Nanobody substitutions against a type 11 methyltransferase

A histidine, the only one in the target sequence, sits on a helix beside the strands and acidic loop that make up the rest of this binding site. The target is methyltransferase type 11 from Bacteroidota, possibly a single domain of it, and the binder is a 118-residue nanobody. All structures and binding effects here are computed rather than measured.

Target sequence: MVRVFKTNITDTNLADEFIDSIHLNFSNYIANFDLEDCDNILRIESFNNEICRDSIINLLAEKGFYAEELPD

Starting nanobody: QVQLQESGGGLVQAGGSLRLSCAASGTTISTYNVGWYRQAPGKERELVAGINTRGGTMYADSVKSRFTISRDNAKNTVYLQMNSLKPEDTAVYYCAAQSRYRPEYSYWGQGTQVTVSS

A model of the two together, with the target as the first chain:
């Protein structure tokens, strides 16, 4: 399963911090960003079919950042 | 530049085991998400196992419990231990390191052939 989020993360150091935090909290997720995309895409992949959208949104919100899941 | 080199493929009897290696140069492999993919003739390339930057692992249902992905940071190498091999595991196996910021800009190895005979 893959979920894709629009974010307001533009800094590579912040992107690294969020990738590390996602992998720490969700050991079966694979996360990366596409910072060349105008929507600053966060992509999360998991084989186990459960990607908790609200946990991702809340993780960014706790640091004052925004995420919105995009329709496929 | 990041370069990946697969090794460890070959011909093996059904029920046997192989260990694939993906040696990286030009970077520290632990900073990448790494996946093992396979492509059988006439089929699409599929992800079979992945390891994230924190060492968390994931497996396709078709290989779960039989395959184990691991990373040795001292050797800058990712492994795929394949046990209880079946003829349907026959494919070219590729390792890939996923860019953290440009997902279309991933690094791929040349592939190693695995052939499982009955």

Numbering is sequential along each chain, with no antibody scheme, and residues are the binder's unless marked as the target's. Each mutant is made from and compared with the parent sequence, meaning the best design so far. Substitutions carry forward only where stated.

If Asn52 to Lys, Thr53 to Ile and Arg54 to Asp are introduced together in CDR2, the predicted verdict for binding is severe impairment. All three original residues rest against target His23. Asn52 also hydrogen-bonds to the backbone of target Ser27 and Tyr29, Thr53 hydrogen-bonds to the histidine, and Arg54 forms a salt bridge with target Asp20. The mutant cannot be placed reliably, and no single substitution can be blamed.

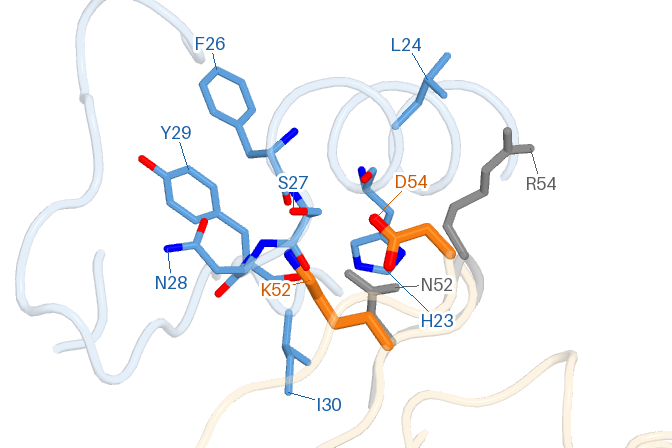
Asn52 to Lys and Arg54 to Asp overlaid on the parent pose near target His23, with old side chains gray, new ones orange and target residues blue. Each close-up shows one of several predicted models, with close polar atoms joined by dashes; the description keeps to bonds found in a majority of the models.

The Met58 to Arg mutant is assessed next, and its computed binding is far weaker than that of the parent sequence. Met58, in CDR2, lies against target Ile30, Ser46 and Phe47. The mutant's pose is uncertain, but a charge probably suits this largely hydrophobic patch poorly.

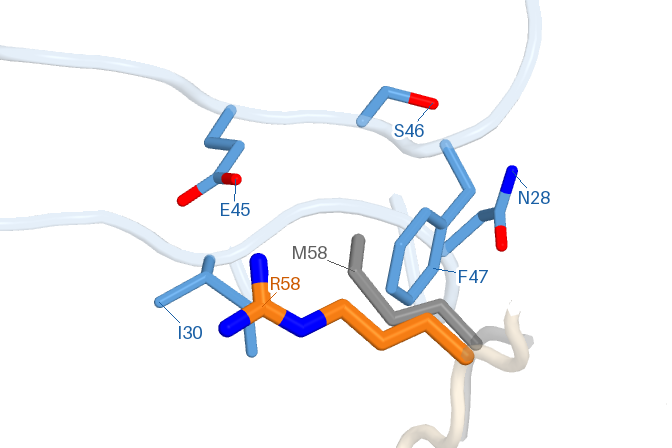
Met58 to Arg beside target Ile30, Ser46 and Phe47.

In terms of predicted binding, Asn52 to Gln makes the binder far inferior to the parent sequence. No dependable pose emerges. Glutamine keeps the amide and adds a methylene, which suggests that length matters beside target His23.

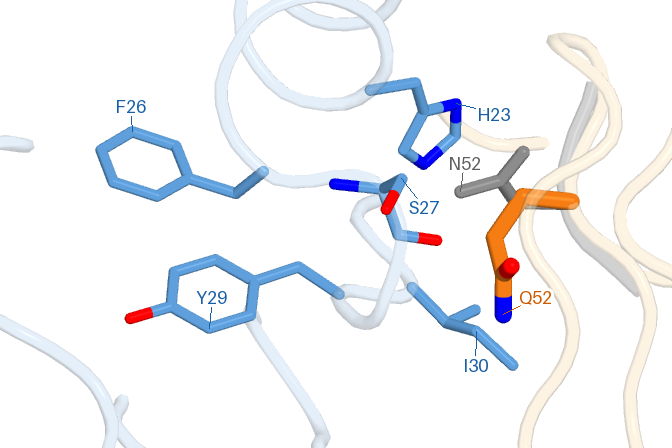
Asn52 to Gln overlaid on the parent pose, with target His23, Ser27 and Tyr29.

In this model, Thr53 to Ser appears to leave the binder worse at binding the target. Serine keeps a hydroxyl but lacks the methyl group, which may help seat threonine against target His23. The new contacts are uncertain.

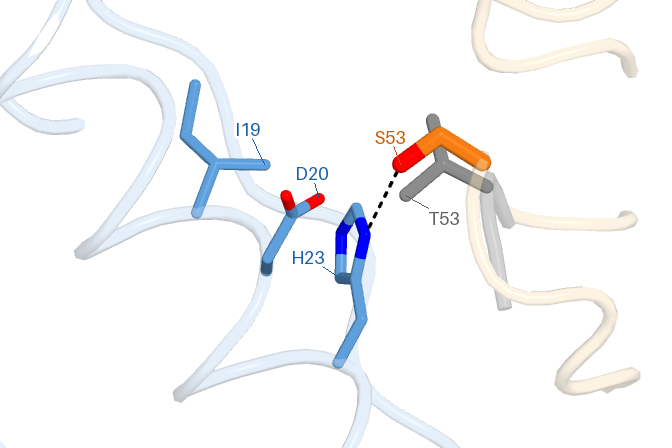
Thr53 to Ser near target Ile19, Asp20 and His23.

If Asn33 to Leu is introduced in CDR1, binding is expected to suffer greatly. Asn33 touches target Ile30 and hydrogen-bonds to the backbone of target Ala31. Leucine is similar in size but cannot make that bond, a plausible cause, although the mutant has no trustworthy pose.

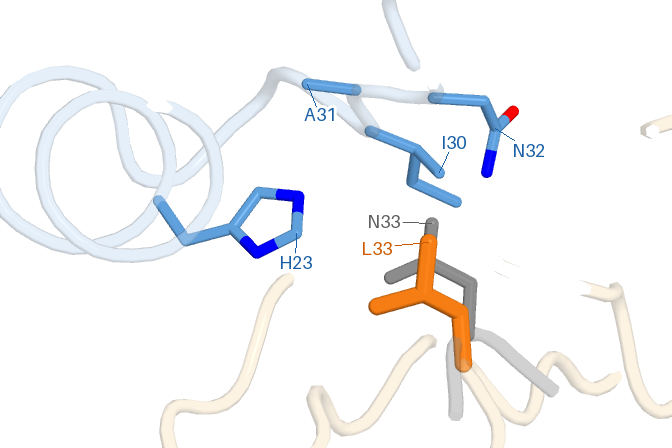
Asn33 to Leu with target Ile30, Ala31 and Asn32.

For the Arg54 to His mutant, modelled binding is weaker than that of the parent sequence. The histidine still meets target His23 and Leu24, but being shorter and mostly neutral, it gives up the salt bridge to target Asp20. That loss likely contributes, though other contacts also disappear, including a backbone hydrogen bond between Tyr101 and target Leu35.

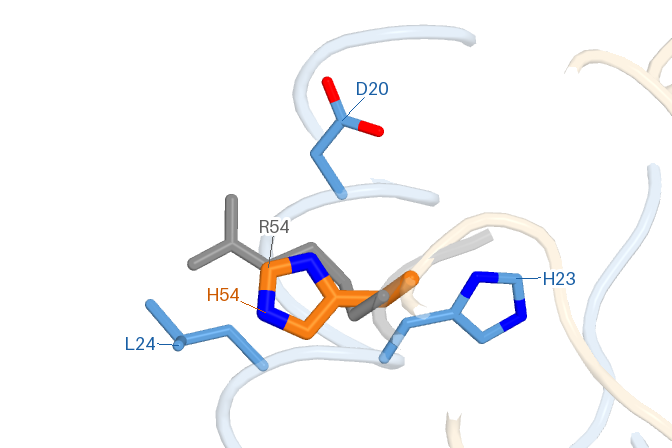
Arg54 to His beside target Asp20, His23 and Leu24.

For predicted binding, Gly56 to Asn puts the binder about on par with the parent sequence, which stays unchanged. This CDR2 glycine only grazes target Ser27, whereas asparagine settles against it. The gain may be offset as Asn52 loses its bond to that serine's backbone and Arg54 its packing against target Asp20.

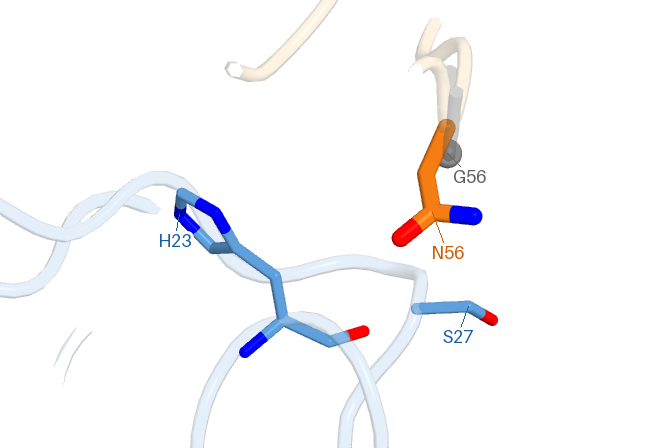
Gly56 to Asn near target His23 and Ser27.

In the model, Asn52 to Arg leaves the binder much worse at binding, with no clear pose. A long, positive side chain seems a poor match for the spot that compact asparagine occupies between target His23 and the neighboring backbone.

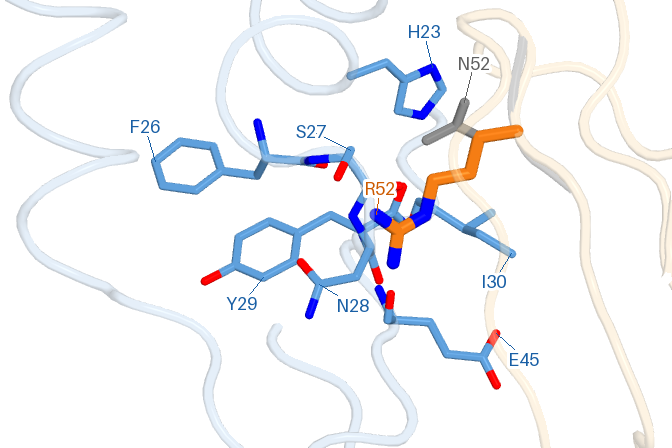
Asn52 to Arg overlaid on the parent pose, with target His23, Ser27 and Tyr29.

If Asn52 to Leu is introduced, the computed verdict is again severe impairment. The mutant's placement is unresolved, but leucine roughly preserves size while removing polarity, so the site by target His23 probably needs a polar partner.

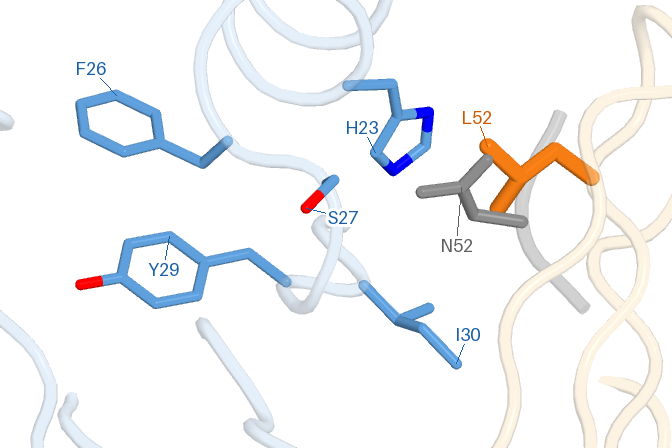
Asn52 to Leu among target His23, Phe26 and Tyr29.

The Gly50 to Asn mutant is predicted to bind more weakly than the parent sequence. Gly50, in CDR2, just brushes target Ile30. There may be little room for a side chain, though no reliable pose confirms this.

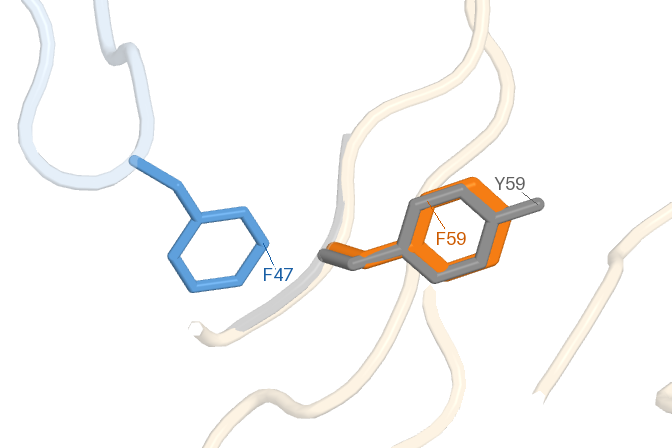
Gly50 to Asn next to target Ile30.

In terms of modelled binding, Asn52 to Ile makes the binder inferior to the parent sequence. Like leucine, isoleucine offers target His23 nothing polar. Its contacts are undetermined, so its milder penalty goes unexplained.

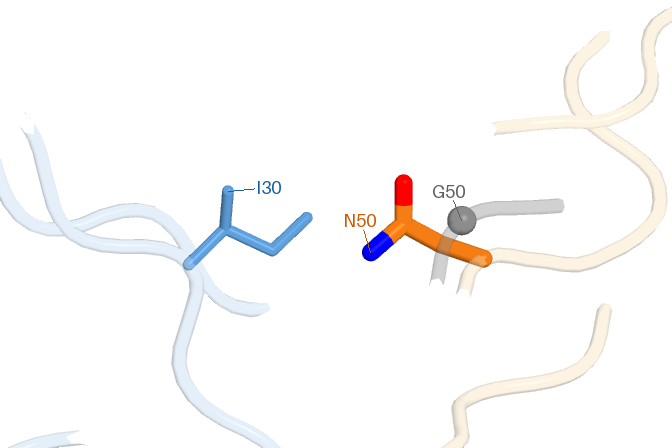
Asn52 to Ile with target His23, Ser27 and Tyr29.

In this model, Tyr101 to Leu, Arg102 to Tyr and Glu104 to Arg together appear to leave the binder better at binding, and all three CDR3 substitutions carry forward. Leu101 loses tyrosine's hydrogen bond to target Asp16, but stays against target Thr12, Ala15 and Leu35, keeps the backbone bond to the last, and reaches target Phe33. Tyr102 lies along target Leu35 and Glu36, while the salt bridge to that glutamate passes from position 102 to Arg104. Glu104 sits close to the like charges of target Asp34 and Glu36, so replacing it plausibly relieves repulsion, but the credit cannot be divided among the three.

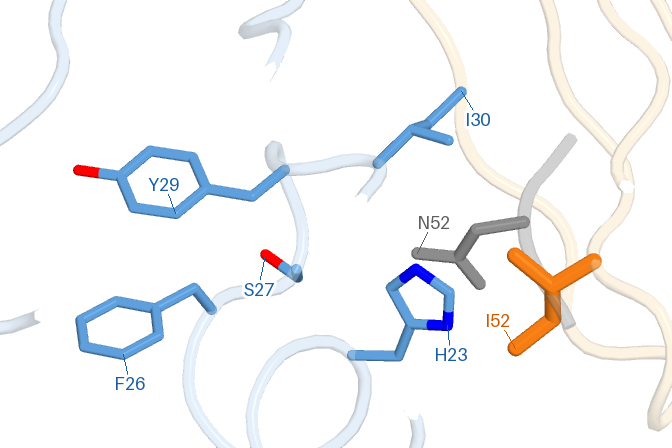
Asn52 to Ile with target His23, Phe26 and Ile30.



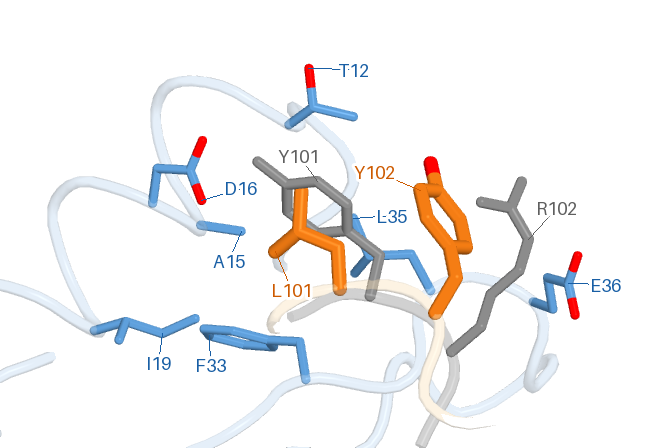
Tyr101 to Leu and Arg102 to Tyr near target Ala15, Phe33, Leu35 and Glu36.

If Met58 to Arg is introduced into this new parent sequence, the predicted verdict is severe impairment. Methionine covers target Ile30, Glu45, Ser46 and Phe47. Arginine retains only the phenylalanine and turns to hydrogen-bond with the backbone of target His23 and Ser27. Meanwhile Asn52 and Thr53 lose their hydrogen bonds to the target, so the new contacts seem to come at the expense of the rest of CDR2.

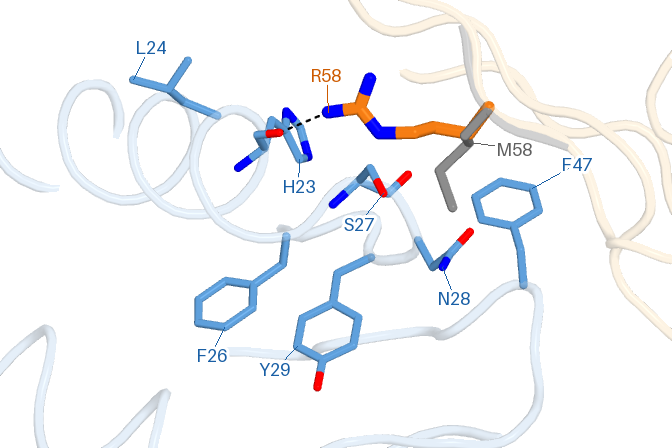
Met58 to Arg with the parent overlaid on the mutant pose, near target His23, Ser27 and Phe47.

The mutant combining Gly50 to Phe, Leu101 to Ser and Tyr105 to Lys has far weaker computed binding than the parent sequence. It adds bulk near target Ile30, removes a hydrophobic side chain from target Ala15 and Leu35, and replaces a ring that skims target Glu36. Any of these could matter, and no credible pose distinguishes them.

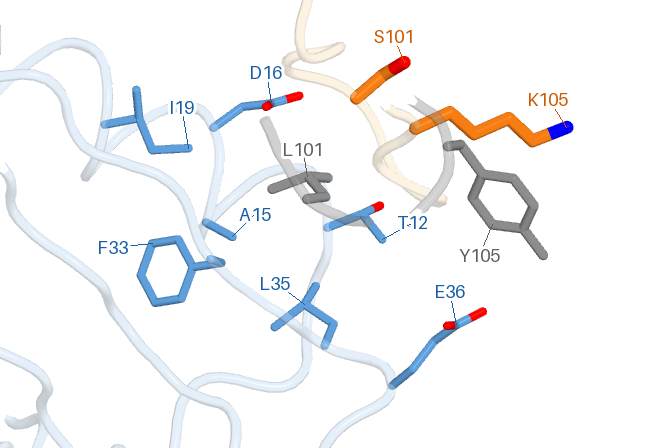
Leu101 to Ser and Tyr105 to Lys overlaid on the parent pose, with target Ala15, Leu35 and Glu36.

For predicted binding, Pro103 to Tyr makes the binder superior to the parent sequence, and it is kept. Proline touches target Asp34, whereas tyrosine lies against target Asn32 and Arg43 and makes a backbone hydrogen bond with target Phe33. Replacing proline frees a backbone NH, which may help CDR3 pair with this strand. Asn33 and Ser99 gain hydrogen bonds to target Asn32, although Gln98 and Leu101 lose some packing and Arg104 loses its salt bridge to target Glu36.

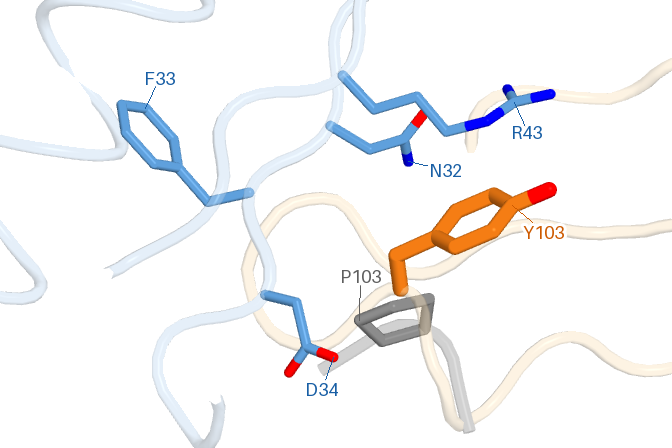
Pro103 to Tyr beside target Asn32, Phe33, Asp34 and Arg43.

In this model, Asn52 to Asp appears to leave the binder better at binding, and it joins the parent sequence. Aspartate trades the backbone bonds to target Ser27 and Tyr29 for a hydrogen bond to target His23, while Thr53 loses its own bond to that histidine. Framework Tyr37 and Leu47 also gain contact with target Glu45. Staying both short and polar probably sets aspartate apart from the other replacements here.

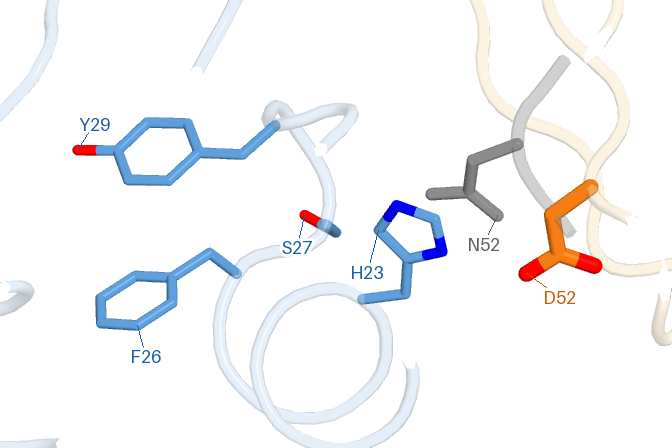
Asn52 to Asp among target His23, Ser27 and Tyr29.

If Arg100 to Gly is introduced in CDR3, the expected verdict is impairment. Arg100 forms salt bridges with target Asp16 and Asp20, bonds to the former's backbone and leans on target Ile19. Glycine preserves only the backbone bond to target Phe33, suggesting that the side chain's hold on the acidic helix matters.

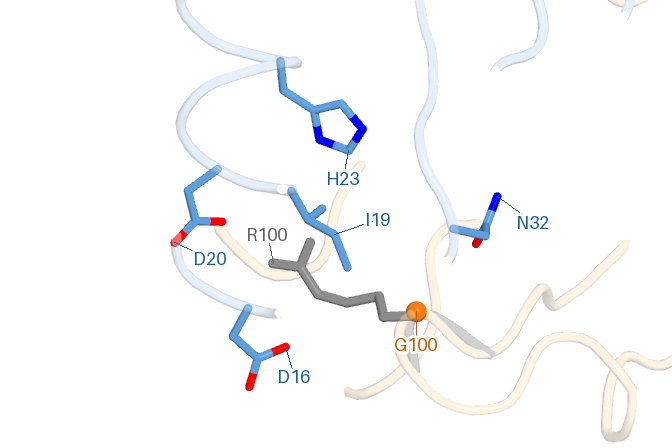
Arg100 to Gly near target Asp16, Ile19 and Asp20.

The Tyr105 to Val mutant has weaker predicted binding than the parent sequence. In the parent, this CDR3 tyrosine now rests on target Glu36 and hydrogen-bonds to it. Valine makes no lasting target contact, presumably for lack of reach and a hydroxyl, and Arg104 also loses its packing against that glutamate.

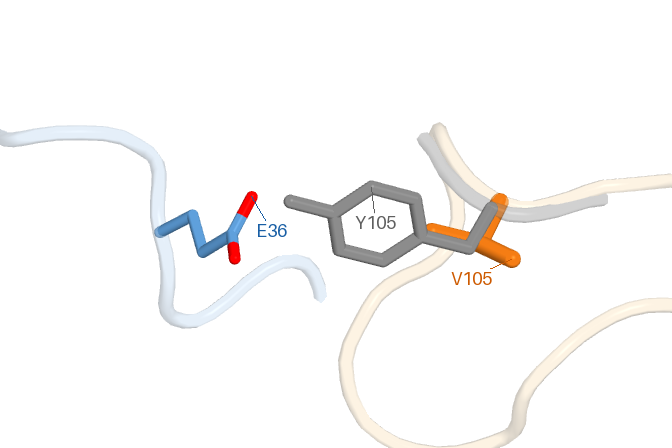
Tyr105 to Val next to target Glu36.

The best design overall carries Asn52 to Asp, Tyr101 to Leu, Arg102 to Tyr, Pro103 to Tyr and Glu104 to Arg. It is predicted to bind far better than the starting nanobody, with a confidently modelled interface.

Final nanobody: QVQLQESGGGLVQAGGSLRLSCAASGTTISTYNVGWYRQAPGKERELVAGIDTRGGTMYADSVKSRFTISRDNAKNTVYLQMNSLKPEDTAVYYCAAQSRLYYRYSYWGQGTQVTVSS

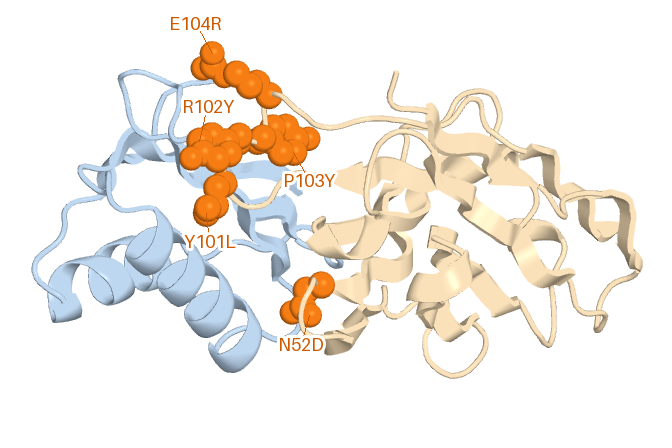
The final complex, with the target pale blue, the binder pale orange and the substituted side chains as orange spheres.

Against this target, the predictions favor a short polar residue at position 52, best of all aspartate, facing target His23, and arginines at 54 and 100 facing target Asp16 and Asp20. They favor Met58 on target Ile30 and Phe47, along with Asn33, Gly50 and Thr53. In CDR3 they favor backbone pairing with target Phe33 and Leu35, tyrosines at 103 and 105, and the combination of Leu101, Tyr102 and Arg104, whose arginine ends up bridging to target Asp34 and Asp37. They disfavor long or hydrophobic side chains at 52, arginine at 58, leucine at 33, added bulk at 50, and the loss of either arginine on the acidic helix.